The starting design was a 65-residue minibinder set against a YbaB/EbfC DNA-binding family protein from Streptosporangium.

Target sequence: MGYPDEAALRRMEDGLGDIVGEGEAADGLVRAVTDAAGRLVKITFNPRVMRMDSQALAEETGAAVRRAQEDGQRRTHELVGGALGRSAPEHLPDHTEFWNGLREMREAFDRSMTDREAEVARRLRDLD

Starting design: DDYYIIIFIRDGDDWEPVVIRADADDAEIELDDGEKIYVYEDDDGDLVIDFDGADVEFVVRKEED

Here is the predicted structure of the unmutated complex.
Amino acid sequence: MGYPDEAALRRMEDGLGDIVGEGEAADGLVRAVTDAAGRLVKITFNPRVMRMDSQALAEETGAAVRRAQEDGQRRTHELVGGALGRSAPEHLPDHTEFWNGLREMREAFDRSMTDREAEVARRLRDLD
Amino acid sequence: DDYYIIIFIRDGDDWEPVVIRADADDAEIELDDGEKIYVYEDDDGDLVIDFDGADVEFVVRKEED
């Protein structure tokens, strides 16, 4: 199996930097945004959340965040599938497994480029 | 009447409280590791807590008078 296409990996890395997961709860009164790694970027509260009791607000905020993380994972999954020219992995990895898989693919690509650099260096030495 | 939203942000082994009024002024909260959280009201009147990608865990709790 050959290397992943460098241009496809670069587009994937660029697209990952642009991925934002969005989630809502409490009929839109709580909104959450995460980055591609699932870390919180921001949470927005409509003033009407003040009508909610404390327990409900906590639960709805957690739901908004979870939905944002799932949305970001879905967008990432779609991006990776497009970049690799195949469907995303058949199993449903959790967030951590998915990001670890992407990191492993990036490291494999970097190793492949190192091998190519060594080959070029050998050819240059032979021309001396 | 006056309501406060208290968000507990996990910072290491501790929870750091962030207290937000319903009509809060802009605020900047610095975490122990130097990361910052911003609190403001956006143009639509919604209360925004901007983590700027900080690696935090949080718990939300609302207090009443």

The binder's fifth strand ran alongside a target strand, with Leu47, Ile49 and Phe51 making backbone hydrogen bonds to target Phe45, Ile43 and Val41, respectively. Binder Asp46 formed a salt bridge with target Arg31. From the sixth strand, Phe58 and Val60 covered a largely nonpolar surface that included target Leu40, Leu57, Thr61 and Val65, while Lys62 hydrogen-bonded to the backbone of target Met50 and Met52.

Each variant applied its swaps to the running best and was compared with it. Every structure described here, and every gain, loss or tie, was computed rather than measured.

## Variant 1: positions 51 and 60

F51G/V60T was strongly disfavored by the calculation. Binder Phe51 had lain against target residues Leu40 to Ile43, and Val60 against target Leu57 and Thr61. Glycine removed the ring and threonine added a hydroxyl to a mostly nonpolar contact. Either could have mattered, but the variant could not be placed reliably.

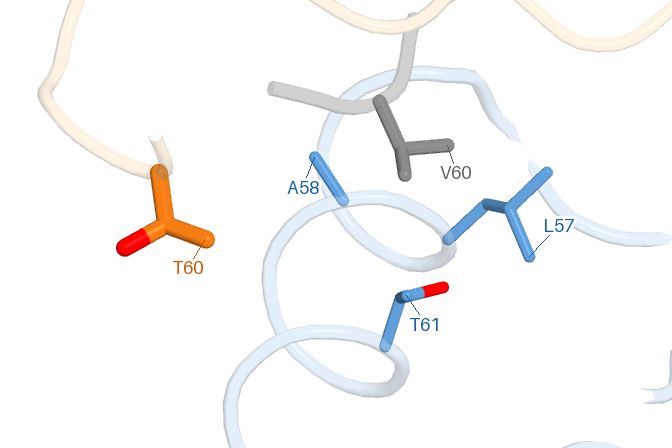
V60T near target Leu57, Ala58 and Thr61, overlaid on the earlier pose, with the old side chain gray, the new one orange and target residues blue. The close-ups each come from a single predicted structure, whose polar contacts are dashed; only those that persist from model to model count as bonds in the text.

## Variant 2: positions 58 and 62

F58Y/K62E left the ranking essentially unchanged. Binder Tyr58 kept most of the phenylalanine's contacts, trading target Ile43 for Gly62. Glu62, unable to donate hydrogen bonds as lysine had, touched only target Ser54. That loss was either inexpensive or offset by the tyrosine.

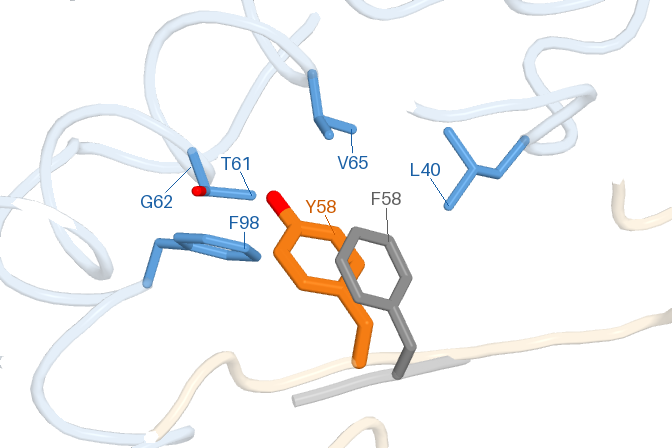
F58Y among target Leu40, Thr61, Gly62, Val65 and Phe98.

## Variant 3: positions 22 and 61

With A22S/R61Y, the design ranked about level. Binder Ala22 had only grazed target Met50, and serine made no lasting contact. Tyr61 rested on target Ser54, which arginine had merely brushed. Both original residues were peripheral, which may explain the indifference.

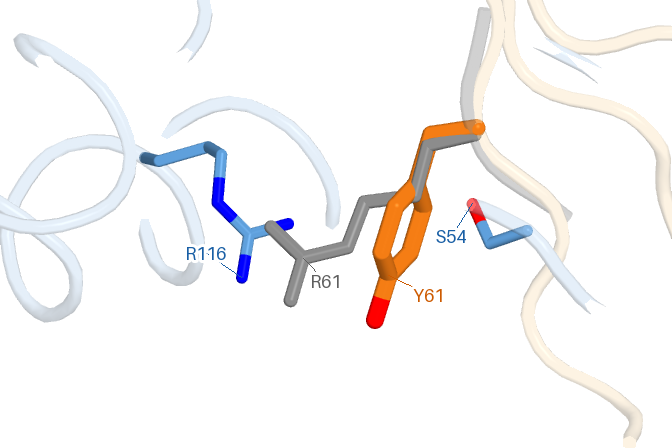
R61Y with target Ser54 and Arg116.

## Variant 4: positions 46 and 61

D46N/R61K made no appreciable difference to the modelled interface. Neutral Asn46 gave up the binder's salt bridge to target Arg31 but stayed against target Thr44 and Asn46. Lys61, like arginine, scarcely reached target Ser54. The salt bridge therefore seemed dispensable here.

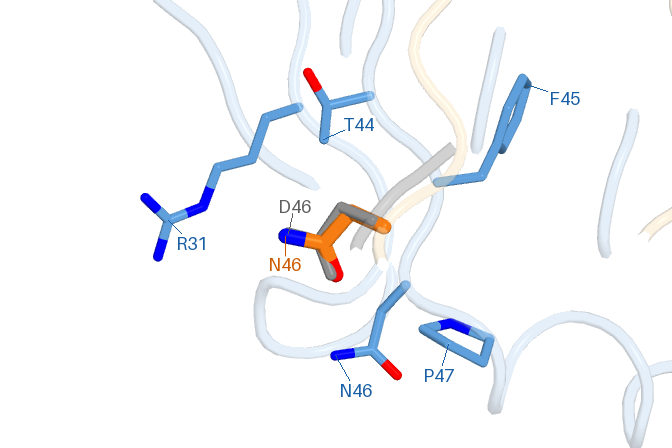
D46N beside target Arg31, Thr44, Phe45, Asn46 and Pro47.

## Variant 5: positions 47 and 62

L47W/K62V was neither favored nor disfavored. Binder Trp47 preserved the backbone bond to target Phe45 and spread its ring over target Phe45, Pro47 and Met50. Val62 still touched target Ser54 and Leu57 but lost the lysine's hydrogen bonds. Gain and loss may have cancelled.

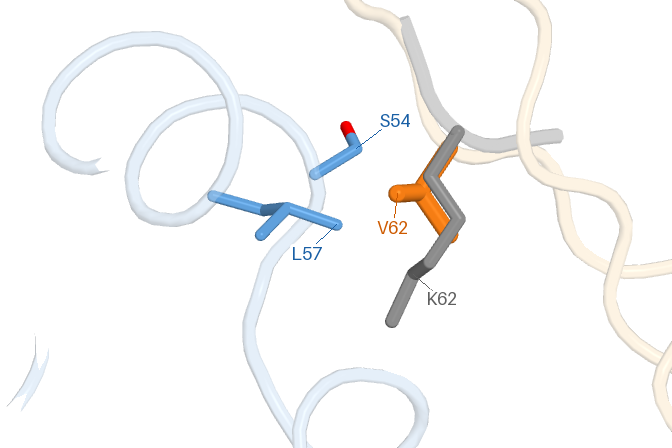
K62V next to target Ser54 and Leu57.

## Variant 6: positions 1 and 54

D1S/A54L was predicted to bind much more tightly and became the running best. Binder Ala54 had hardly touched target Leu40, whereas Leu54 formed a backbone hydrogen bond with it. Ser1 brushed target Met50, and binder Tyr3 gained contact with target Val49. Because the new bond used main-chain atoms, leucine may have helped by repositioning its loop, though the swaps were not tested separately.

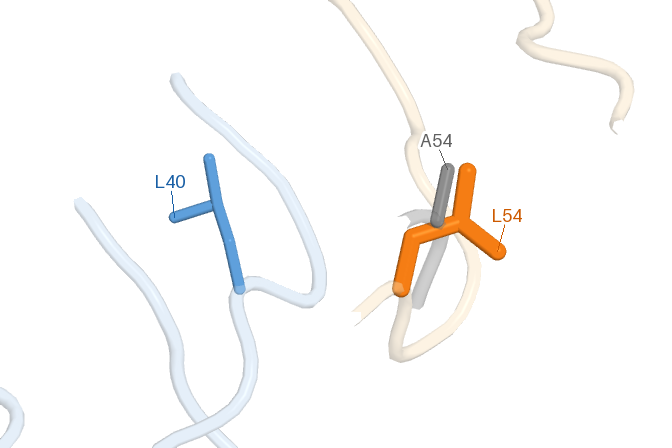
A54L beside target Leu40.

## Variant 7: positions 56 and 61

The modelled interface improved with V56P/R61E, and both swaps were carried forward. Binder Glu61 formed a salt bridge with target Arg106 and lay against target Phe109, a plausible benefit of placing an acid near a basic helix residue. Pro56 lost valine's faint contact with target Leu40 but may have stiffened the loop. Binder Pro17 and Val19 also reached target Arg123 and Leu124, while binder Asp52 lost its backbone bond to target Val41.

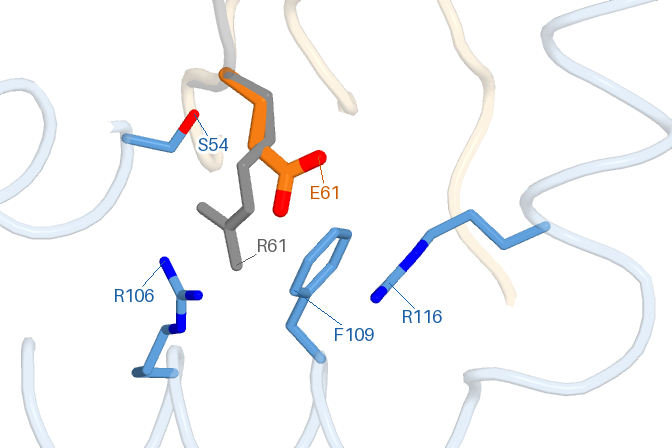
R61E with target Ser54, Arg106, Phe109 and Arg116.

## Variant 8: positions 47 and 51

L47Y/F51G ranked far lower. Binder Tyr47 added packing against target Phe45, Pro47 and Met50. Gly51 kept the backbone bond to target Val41 but abandoned the ring's contacts with target Leu40, Lys42 and Ile43, and the binder shifted. This second large decline involving F51G suggested that strand pairing needed side-chain support.

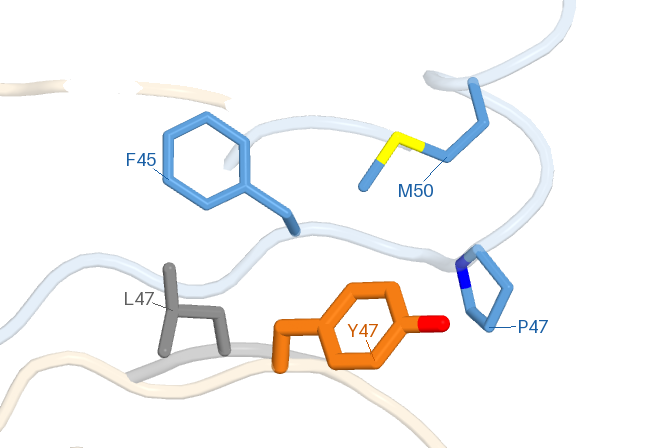
L47Y against target Phe45, Pro47 and Met50.

## Variant 9: positions 47 and 62

The calculation heavily disfavored L47Y/K62Y. Binder Tyr47 kept its backbone bond, but its ring settled only on target Pro47. Tyr62 retained the bond to target Met52 while losing lysine's bonds to target Met50 and Ser54. Two large rings near the same stretch of target may have been hard to accommodate.

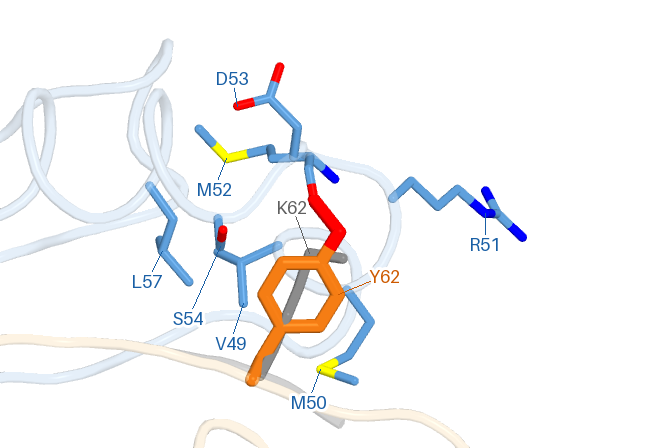
K62Y along target Val49 to Ser54 and Leu57.

## Variant 10: positions 19 and 62

For V19L/K62S, the modelled interface deteriorated sharply. Binder Leu19 kept target Leu124 but exchanged Leu127 for Val120. Short Ser62 retained only its backbone bond to target Ser54. Since earlier variants had lost lysine's hydrogen bonds without penalty, the loss of packing at 62 or the change at 19 may have mattered more.

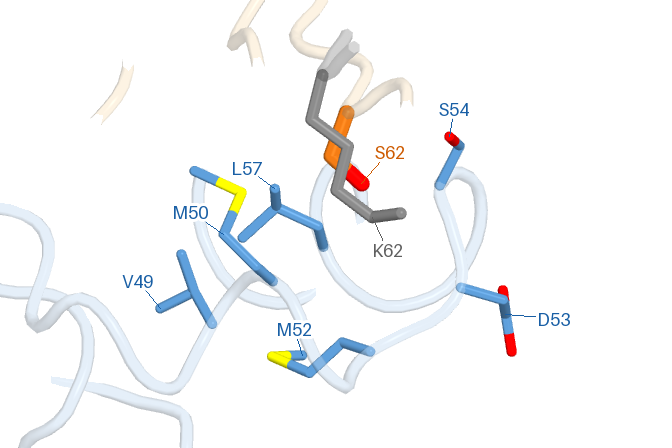
K62S near target Val49, Met50, Met52, Asp53, Ser54 and Leu57.

## Variant 11: positions 15 and 60

W15V/V60W was predicted to bind much more weakly. Binder Trp15 had covered target Met105, Ala108 and Phe109 and hydrogen-bonded to target Ser112; valine barely reached target Arg116. Trp60 left target Leu57 and extended to target Ile43 and Phe45. Lost helix coverage and excess bulk at 60 were both plausible causes.

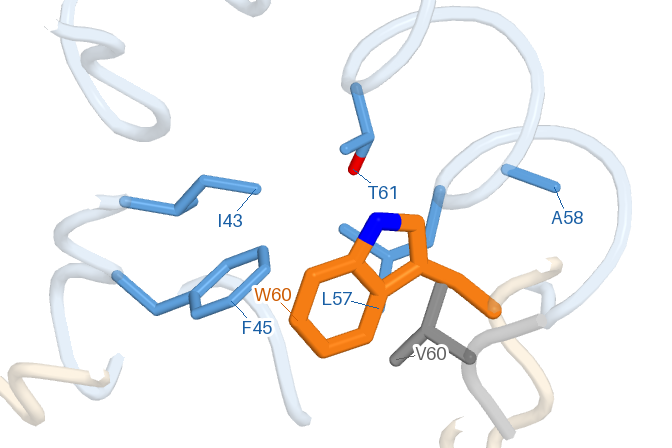
V60W among target Ile43, Phe45, Leu57, Ala58 and Thr61.

## Variant 12: positions 57 and 63

E57L/E63A fell far down the ranking. Binder Leu57 touched target Met105 just as glutamate had, and Ala63 lost only a glancing contact with target Leu124. These small changes did not explain the decline, although removing two acids may have reduced attraction to the target's arginine-rich helix.

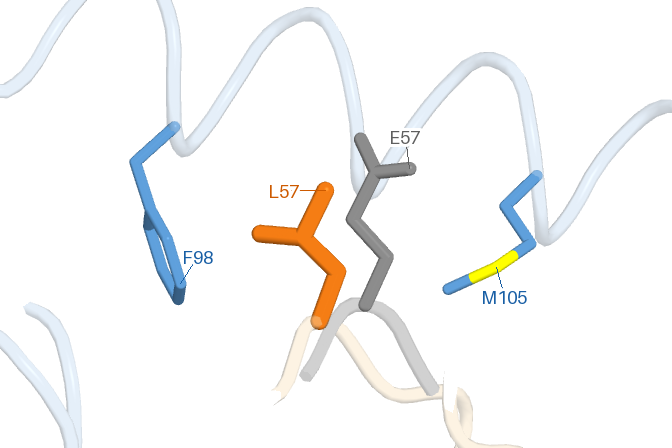
E57L with target Phe98 and Met105.

## Variant 13: positions 17 and 58

P17M/F58L was disfavored by a wide margin. Binder Met17 preserved proline's contacts with target Glu119, Val120 and Arg123, adding a backbone bond to the last. Leu58 kept target Leu40 and Ile43 but no longer reached Thr61. Losing either the ring's breadth or proline's rigidity could have been responsible.

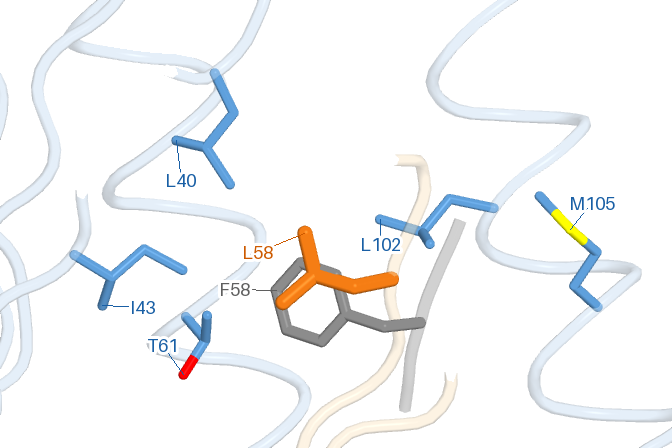
F58L among target Leu40, Ile43, Thr61, Leu102 and Met105.

## Variant 14: positions 47 and 53

L47Y/G53P ranked higher and became the running best. Binder Tyr47 covered target Phe45, Pro47 and Met50, and Pro53 met target Arg39 and Val41 where glycine had made no stable contact. Binder Ile7 and Ile20 also closed on target Phe45. Tyrosine was thus compatible with a gain, pointing to its partner swaps in variants 8 and 9, although proline might have supplied the benefit here.

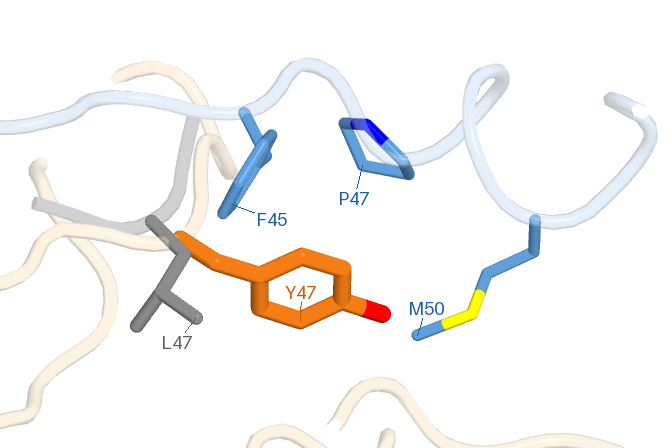
L47Y with target Phe45, Pro47 and Met50.

## Variant 15: positions 5 and 14

I5L/D14E caused a marked deterioration of the modelled interface. Binder Leu5 kept target Phe45 and Met50 but traded Leu57 for Val49, and Glu14 lost a marginal contact with target Arg116. Isoleucine's branching may have suited the strand and this nonpolar patch better, though such modest changes hardly accounted for the size of the effect.

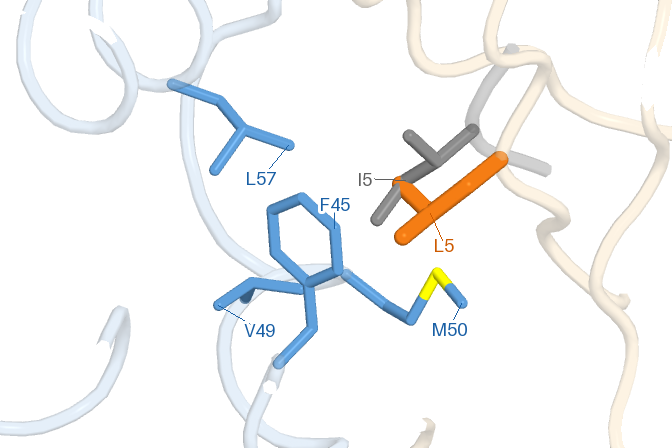
I5L among target Phe45, Val49, Met50 and Leu57.

## Variant 16: positions 48 and 60

The calculation strongly disfavored V48W/V60W. Binder Val48 had rested on target Lys42, and Val60 on target Leu57, Ala58 and Thr61. With two tryptophans, no dependable binding arrangement emerged. Crowding was a reasonable inference, consistent with the earlier variant containing V60W.

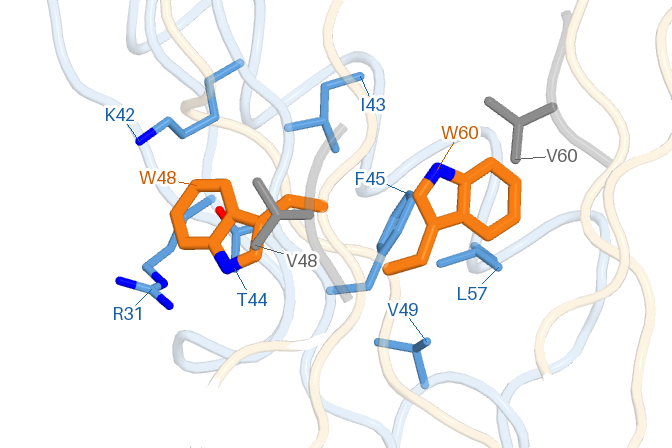
V60W and V48W overlaid on the earlier pose, near target Arg31, Lys42 to Phe45, Val49 and Leu57.

## Variant 17: positions 17 and 46

Predicted binding was far weaker for P17L/D46E. Binder Leu17 lost proline's contacts with target Glu119, Val120 and Arg123, whereas Glu46 maintained the salt bridge to target Arg31. Binder Trp15 also left target Phe109. Position 17 seemed the likelier cause, as both variants replacing its proline had declined.

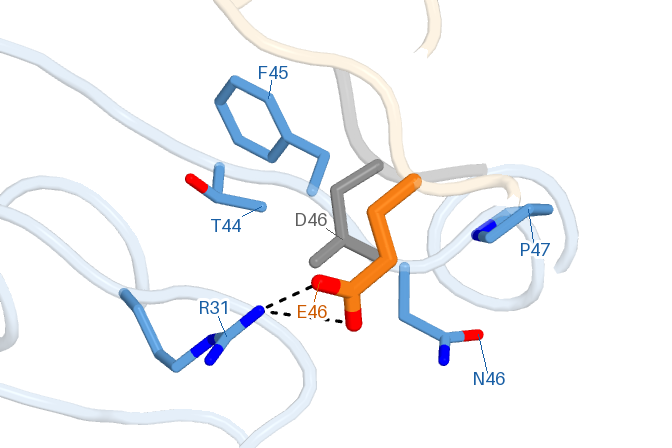
D46E beside target Arg31, Thr44, Phe45, Asn46 and Pro47.

## Variant 18: positions 21 and 62

R21P/K62F ranked lower. Proline removed binder Arg21's salt bridge to target Asp128. Phe62 exchanged lysine's hydrogen bonds for packing on target Phe45, Leu57, Ala58 and Thr61, while binder Ile5 lost target Phe45, Met50 and Leu57. The ring appeared to displace existing contacts as it made its own.

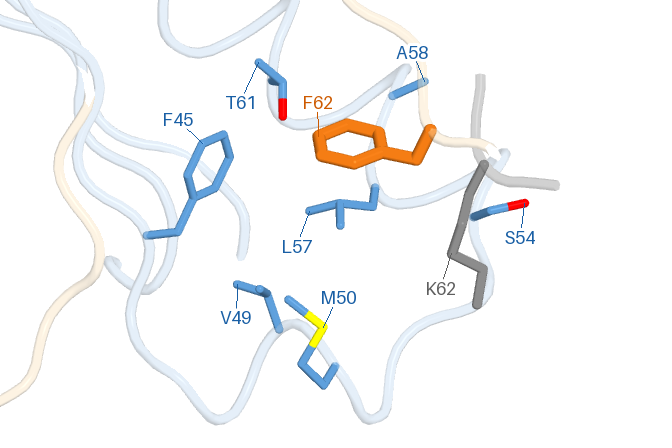
K62F among target Phe45, Val49, Met50, Ser54, Leu57, Ala58 and Thr61.

## Variant 19: positions 5 and 51

The modelled interface deteriorated greatly with I5T/F51M. Threonine put a smaller, polar group where binder Ile5 had met target Phe45, Met50 and Leu57, and flexible methionine replaced the ring lying along target Leu40 to Ile43. Both patches may have been compromised, but the binder's placement was too uncertain to tell.

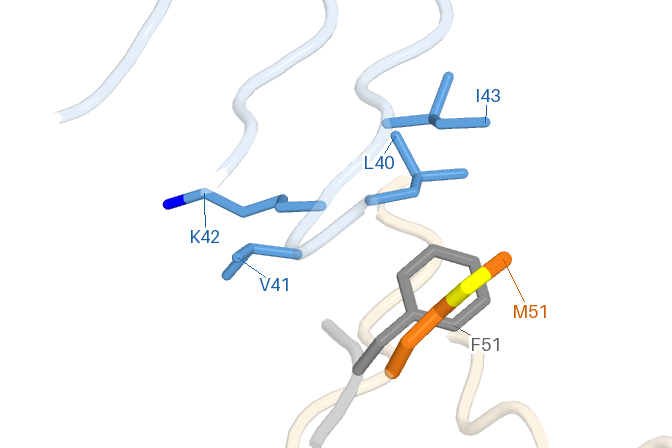
F51M beside target Leu40, Val41, Lys42 and Ile43.

## The final design and the target's preferences

The overall best was variant 14, which carried D1S/L47Y/G53P/A54L/V56P/R61E. It ranked far above the starting design, and its interface was predicted with confidence.

Final design: SDYYIIIFIRDGDDWEPVVIRADADDAEIELDDGEKIYVYEDDDGDYVIDFDPLDPEFVVEKEED

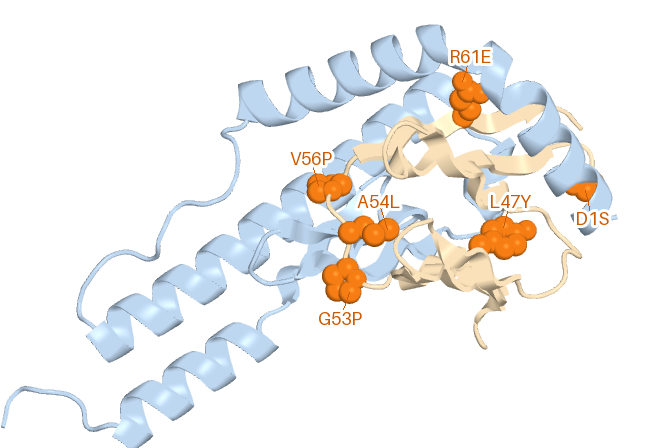
The final complex, with the target pale blue, the binder pale orange and side chains that differ from the start as orange spheres.

Because swaps came in pairs, preferences at single positions remained inferences. The predictions favored a binder paired with the target strand from Leu40 to Phe45 through the backbones of positions 47, 49, 51 and 54, with phenylalanine at 51 and a loop containing Pro53, Leu54 and Pro56. Binder Tyr47 and Ile5 suited the nonpolar patch around target Phe45 and Met50. A compact valine at 60 and an aromatic ring at 58 suited the surface around target Thr61.

Along the target helix spanning Met105 to Leu127, the predictions favored keeping binder Trp15 and Pro17 and placing an acid at 61, opposite target Arg106. Lysine remained the preferred residue at binder position 62, although glutamate and valine were tolerated early on. The changes to avoid were those found in lower-ranked variants: removing the ring at 51 or 58, making 60 bulky or polar, replacing Ile5, Trp15 or Pro17, putting serine or an aromatic residue at 62, and stripping the acids from 57 and 63 together.